Side-chain replacements in a minibinder against shikimate kinase

The starting design is a 63-residue minibinder modelled against shikimate kinase from Paenibacillus. Its long first helix lies across charged and hydrophobic patches, its single strand pairs with target strands on either side, and a loop and short helix follow. All structures and outcomes described here are computed, and none has been measured.

Target sequence: MGTGKSTVGARLAEQLKLRFRDLDEEIASRMGRPIPDIFAERGEAYFRDQEGRILSLLLGEEISQIIATGGGAVLKEENRKRMKEQATVIHLTAEEATIVKRVRQDRSRPLLQGDVEERVRHLMTERRGLYDFAHLCVPTDSESVEQLCTRILSYIERN

Starting binder sequence: RRSSSAWEIYEAFRRERREFAERLREALERLLRSGGGRRRRRRRRRIVIVILFPDALSLLLRR

Here is the predicted structure of the unmutated complex.
Amino acid sequence: MGTGKSTVGARLAEQLKLRFRDLDEEIASRMGRPIPDIFAERGEAYFRDQEGRILSLLLGEEISQIIATGGGAVLKEENRKRMKEQATVIHLTAEEATIVKRVRQDRSRPLLQGDVEERVRHLMTERRGLYDFAHLCVPTDSESVEQLCTRILSYIERN
Amino acid sequence: RRSSSAWEIYEAFRRERREFAERLREALERLLRSGGGRRRRRRRRRIVIVILFPDALSLLLRR
């Protein structure tokens, strides 16, 4: 009958699967609180400590995965070292103007006209140099997802 | 409310980040399956990728 339905193809497909994780979602999930609440109740230093702890836990799992982060994870040197040692790190860059445009596109939020450019510039200045540890740096507007995948696989094959 | 608006911008960025990463994941899985023999690597090799996106969170939390 249908015993042994698993096939070599099905087992190979599972070995090739990549699990997707978003670090912010994992933090919120594991702490049982939305991130703004964590900041308000415990402060930024506490949030960064949990961010580092949870990042370390995800990197230590023995599975194939893609972990998406916001840029704050790079603030701690310990996090940069872990990511570089335990993963292939891809930095997706964006020009200041592109980020500002994204923030301003939502007409239902009429709030941030004068502040946005200054906030974005300040953030990019504060973070300058912190992404230099990445293995690949790719502008988001210059390559398709397919082109990026090819670069990632080529890098992984060489190293 | 003010924190509401900041939260909505953060969530929009996070949705975009998730959508891009999911497309990347699907494309990578497809290329890995279609790579044929798989002789260029030893078995035991797992793939771990970290994608660093432009961070909107600090924009929303600086007050």

Binder residues 47 to 52 form the strand, running between the target's Gln65–Thr69 and Thr88–Leu92 segments. Each step makes several replacements in the incumbent, the best binder so far, and is judged against it.

1. R14L + L61F is favored by the calculation and becomes the incumbent. In the short helix, binder Phe61 keeps the contact with target Phe39 and adds Pro36, both plausible partners for an aromatic ring. Binder Leu14 only grazes target Asp22 and Asp24, so the gain may lie at position 61, although neither replacement is isolated.

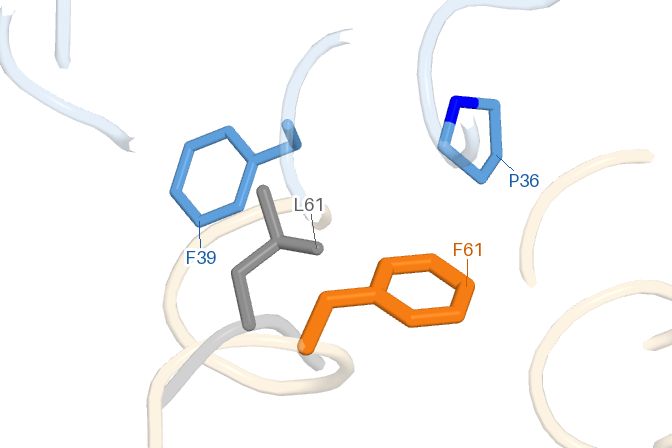
L61F beside target Pro36 and Phe39, with the old side chain gray, the new one orange and target residues blue. Dashes in these pictures mark polar contacts in a single prediction; the text follows the consensus of the predictions, so the two can differ.

2. A6L + R23A + A27S + A56R is predicted to impair binding and is discarded. Binder Leu6 finds target Leu111, but Ala23 and Ser27 give up the first helix's packing at those positions against target Val145 and Cys149. Binder Arg56 merely approaches target Arg102, a like charge.

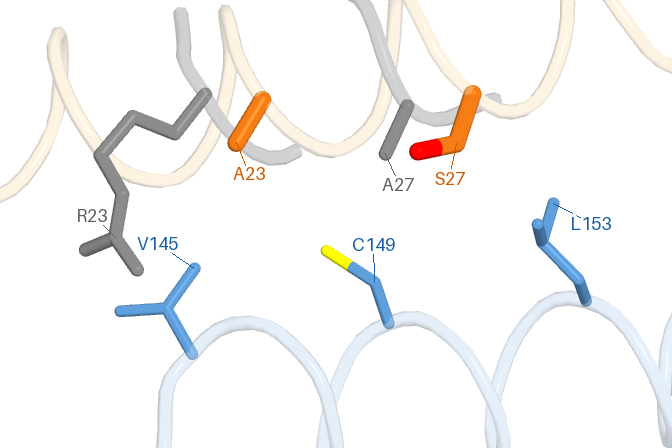
R23A and A27S with target Val145, Cys149 and Leu153.

3. A6S + I49L + V50K + F53M is strongly disfavored, and no reliable complex emerges. In the incumbent, binder Val50 lies against target Met83 and Ala87. Burying a lysine charge there is a likely cost, although the neighboring replacements may contribute.

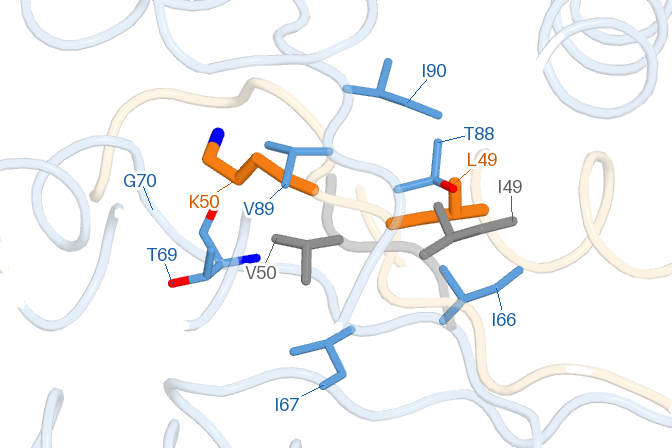
V50K and I49L overlaid on the earlier pose, near target Ile66, Ile67, Val89 and Ile90.

4. For E16K + R17F + R18E + L24M, the prediction is a large impairment, with the binder's placement uncertain. Binder Glu16 pairs with target Arg102, Arg17 with target Asp22 and Asp24, and Arg18 with target Glu25. Reversing or removing these charges probably destroys the first helix's electrostatic match.

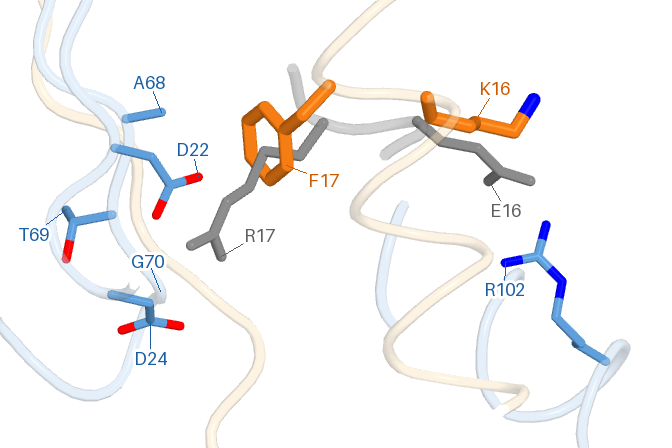
R17F and E16K overlaid on the earlier pose, near target Asp22, Asp24 and Arg102.

5. The calculation strongly disfavors R17W + L24N + L28Y + L60W and finds no dependable pose. Tryptophan cannot reproduce the salt bridges of binder Arg17, and polar asparagine seems ill suited to the site of binder Leu24, among target Val145, Leu148, Cys149 and Ile152.

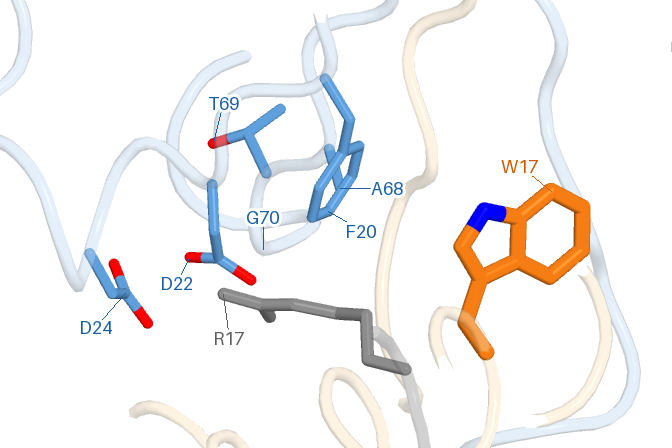
R17W overlaid on the earlier pose, near target Asp22, Asp24 and Ala68.

6. A6E + F20K + R25Y + I49F is predicted to impair binding severely. Binder Tyr25 and Phe49 broaden their contacts, the latter reaching target Thr88, Ile90 and Ile156. However, binder Lys20 abandons the hydrophobic patch of target Leu92, Val145 and Leu148, a loss that may outweigh those additions.

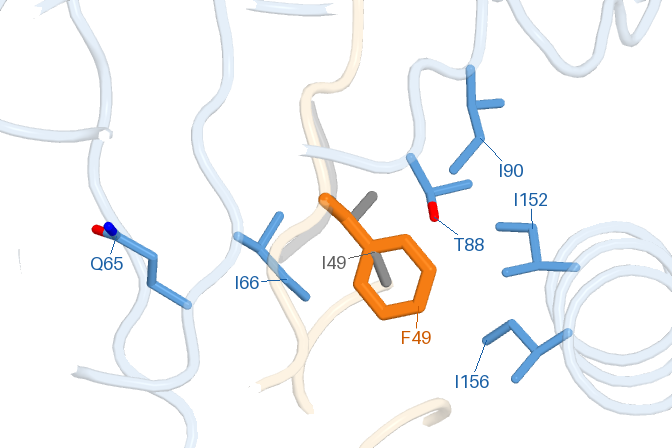
I49F with target Ile66, Thr88, Ile90, Ile152 and Ile156.

7. E29D + L59T is strongly disfavored. Binder Asp29 retains its hydrogen bond to the backbone of target Leu18, though it no longer packs on that residue. Binder Thr59 stays against target Arg119 but loses Ile99, Val120 and Leu123, suggesting that this site needs a larger nonpolar side chain.

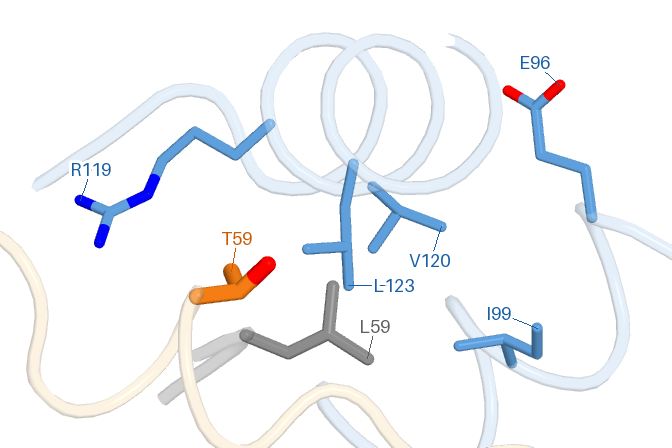
L59T with target Ile99, Arg119, Val120 and Leu123.

8. With R17N + R39E + V48I + L57F, predicted binding is greatly impaired and the pose is unresolved. The charge of binder Arg17 is again removed, while a ring replaces binder Leu57 among target Ile35, Phe39 and Phe47. Either could be responsible.

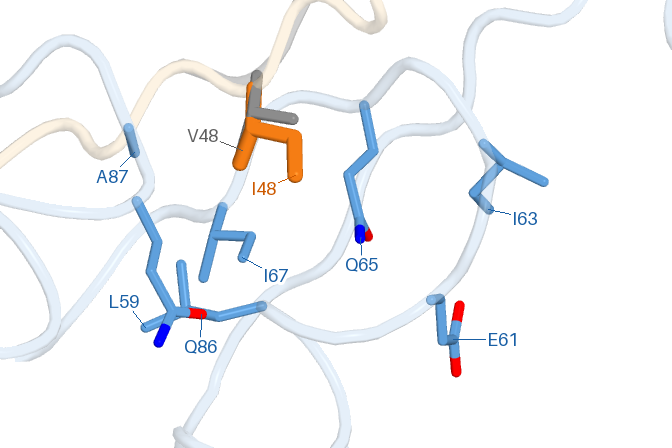
V48I with target Gln65, Ile67, Gln86 and Ala87.

9. R25Q + L31Y + L52I + P54F is predicted to improve binding and is carried forward. Where proline made only glancing contact, binder Phe54 packs on target Ile99 and Leu123, plausibly filling a hydrophobic space. Binder Gln25 hydrogen-bonds to the backbone of target Leu18, Tyr31 trades target Cys149 for Glu157, and Ile52 preserves the strand pairing. The credit cannot be apportioned.

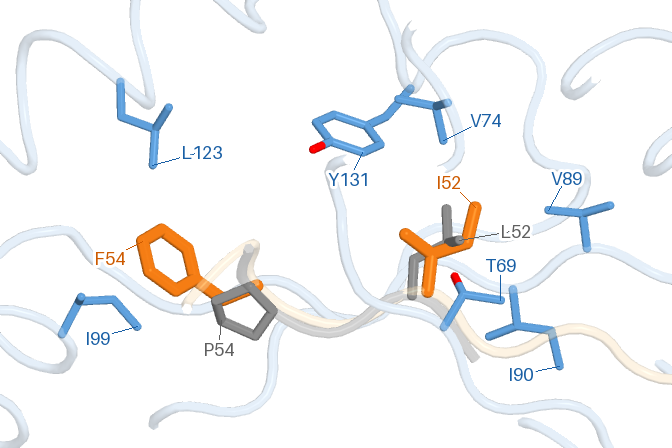
L52I and P54F with target Val74, Val89, Ile99, Leu123 and Tyr131.

10. R18Q + A21F + I49E + L60M is disfavored, so the incumbent stands. Binder Phe21 gains packing, but Gln18 reduces the salt bridge with target Glu25 to a hydrogen bond. Binder Glu49 keeps its backbone pairing while placing a carboxylate beside target Ile66 and Ile156, probably at a desolvation cost.

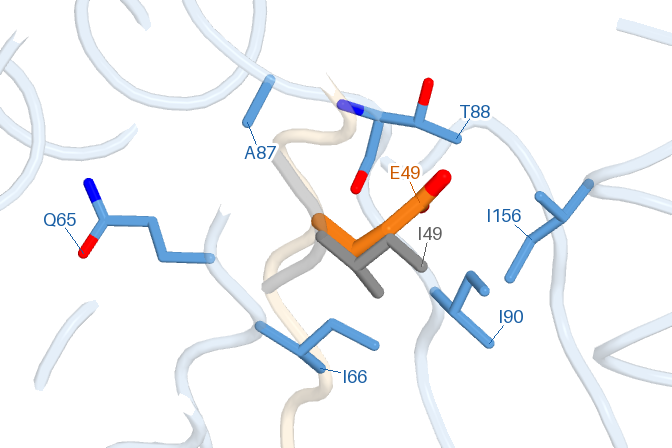
I49E with target Ile66, Thr88, Ile90 and Ile156.

11. The calculation also disfavors E16W + F20I + I47H + V48Y. Binder Trp16 forfeits the salt bridge with target Arg102, the smaller Ile20 no longer reaches target Leu148, Cys149 or Ile152, and His47 loses target Leu18. A new hydrogen bond from binder Tyr48 to the backbone of target Glu61 apparently does not compensate.

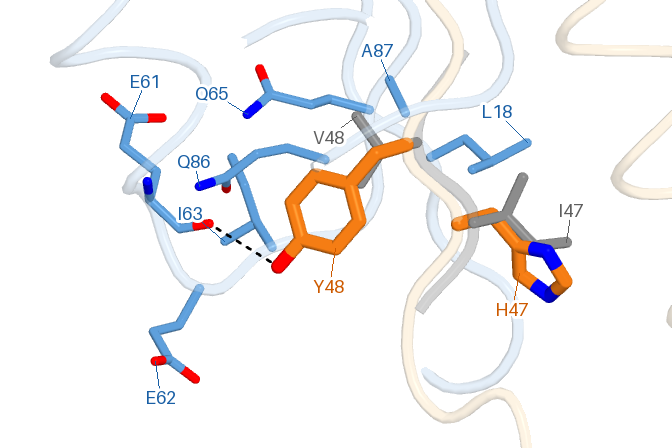
V48Y and I47H with target Leu18, Glu61, Ile63 and Gln65.

12. L32F + F53P + L57F + F61I is predicted to impair binding greatly. Proline has no amide hydrogen to donate, and binder Pro53 loses the backbone bonds to target Thr69 and Gly71, along with packing on Ala68 and Leu92. Binder Phe57 also loses target Phe47.

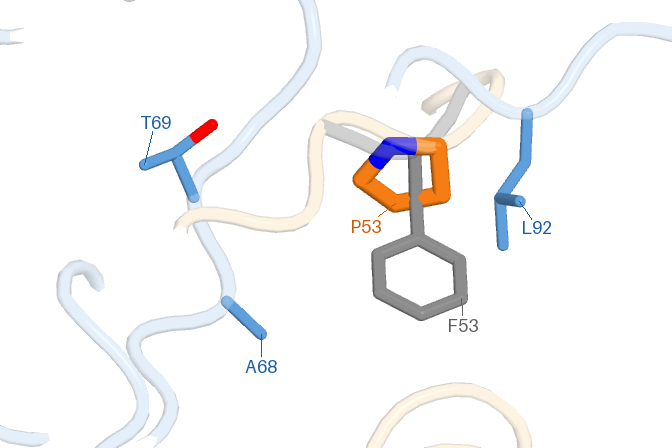
F53P with target Ala68, Thr69 and Leu92.

13. V48L + F53L + F54Y + D55E is strongly disfavored, although much of the interface survives. Binder Glu55 retains the salt bridges with target Arg48 and Arg127, and Leu48 adds contacts. Binder Leu53 loses target Ala68, and Tyr54 shifts from target Leu123 toward Arg102. These modest changes do not explain so large a decline.

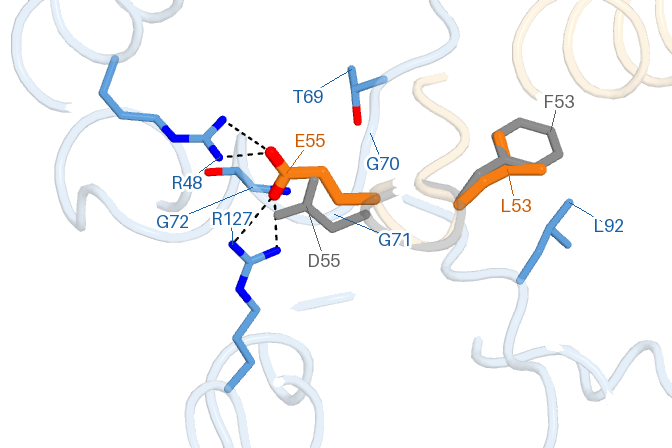
D55E and F53L with target Arg48, Gly71, Leu92 and Arg127.

14. The calculation favors S3T + E29R + I47L + I51V, which becomes the incumbent. Binder Arg29 hydrogen-bonds to the backbone of target Leu16 and Lys17 as well as Leu18, consistent with a long donor side chain meeting carbonyls at a helix end. Binder Leu47 adds packing on target Gln15 and Ile156. Binder Val51 loses target Ile66 but keeps the strand paired, and Thr3 makes no lasting contact.

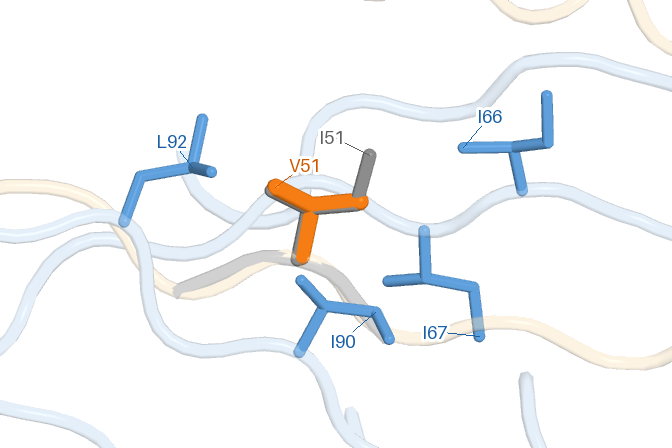
I51V with target Ile66, Ile67, Ile90 and Leu92.

15. For R17M + R23K + R46I + L60F, a large impairment of binding is predicted. Binder Met17 loses the salt bridges with target Asp22 and Asp24, Lys23 that with target Glu146, and Ile46 that with target Glu62. The lost charge pairing probably outweighs the new contact between binder Phe60 and target Val103.

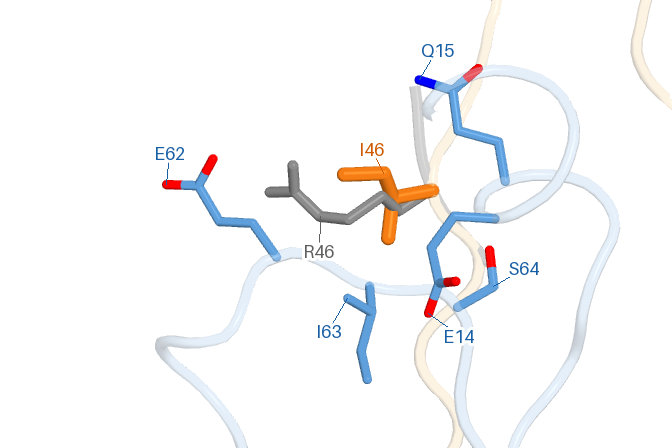
R46I with target Glu62, Ile63 and Ser64.

16. W7R + L28I + L57A + L59I leaves predicted binding essentially unchanged and is not adopted. Binder Arg7 pairs with target Asp37, and Ile59 adds target Val103 and Leu123. These gains may offset the losses of target Ile35 and Phe47 at binder Ala57, and of target Ile66 at binder Ile28.

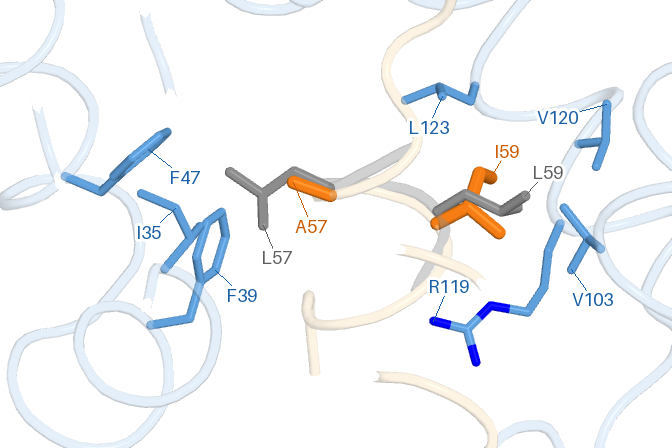
L59I and L57A with target Ile35, Phe39, Phe47, Val103 and Leu123.

17. S5E + I52L + L59I + R63Q is neither favored nor disfavored, and the incumbent remains. Binder Glu5 forms a salt bridge with target Arg109, and Leu52 regains target Met83, without net benefit. Leucine and isoleucine appear broadly interchangeable at binder positions 52 and 59.

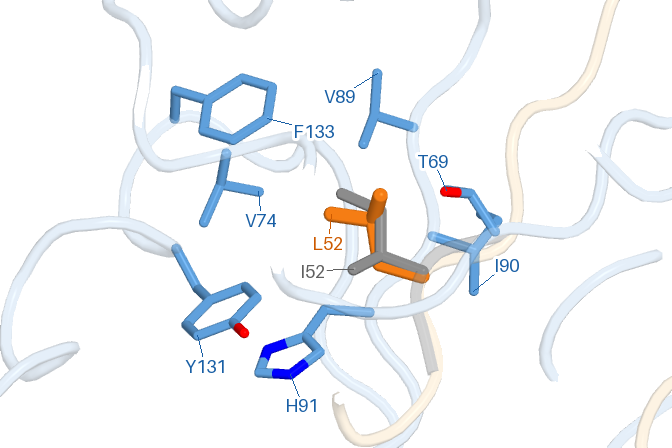
I52L with target Val74, Val89, His91, Tyr131 and Phe133.

18. L14K + L32S + I52H + D55Q is strongly disfavored and yields no trustworthy arrangement. Binder His52 would bring a polar ring among target Val74, Val89, Tyr131 and Phe133, while Gln55 lacks the charge that engages target Arg48 and Arg127. Both are plausible causes.

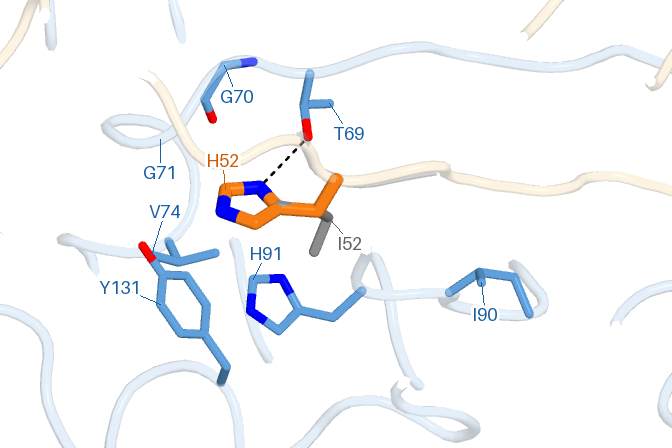
I52H with target Val74, Ile90, His91 and Tyr131.

The best design overall is that of step 14, which also carries the replacements of steps 1 and 9. Its interface is modelled with confidence, and it is predicted to bind far better than the starting design.

Final binder sequence: RRTSSAWEIYEAFLRERREFAERLQEALRRYLRSGGGRRRRRRRRRLVIVVIFFDALSLLFRR

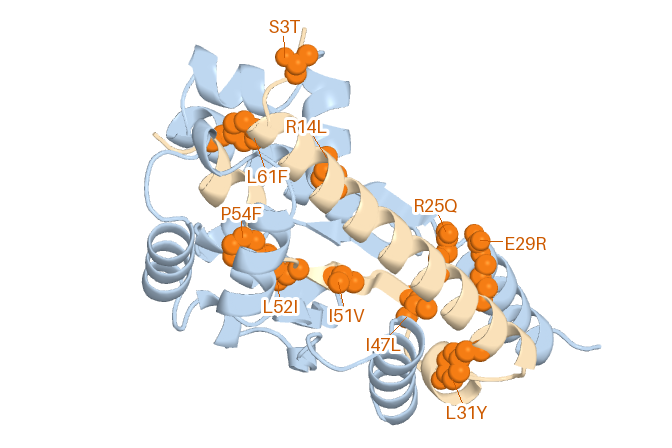
The final complex, with the target pale blue, the binder pale orange and side chains that differ from the start as orange spheres.

Because the replacements come in groups, preferences at single positions remain inferences. The predictions favor a binder strand with intact backbone pairing and aliphatic side chains at positions 47 to 52, followed by phenylalanines at 53 and 54 against target Leu92, Ile99 and Leu123. Binder Phe20, Leu24 and Leu28 cover the hydrophobic face around target Val145, Cys149 and Leu153. The short helix suits leucine or isoleucine at 59, and accepts phenylalanine at 61 beside target Pro36 and Phe39.

The predictions also favor matched charges: binder Arg17 against target Asp22 and Asp24, Glu16 against target Arg102, Arg18 against target Glu25, and an acidic residue at 55 against target Arg48 and Arg127. Every variant lacking Arg17 is strongly disfavored. Binder Gln25 and Arg29 supply hydrogen bonds to the target backbone around Leu18. The changes to avoid, on this computed evidence, are removing those charges, replacing Phe20 or Phe53, shrinking position 59 to threonine, and putting polar or charged side chains into the strand's hydrophobic sites.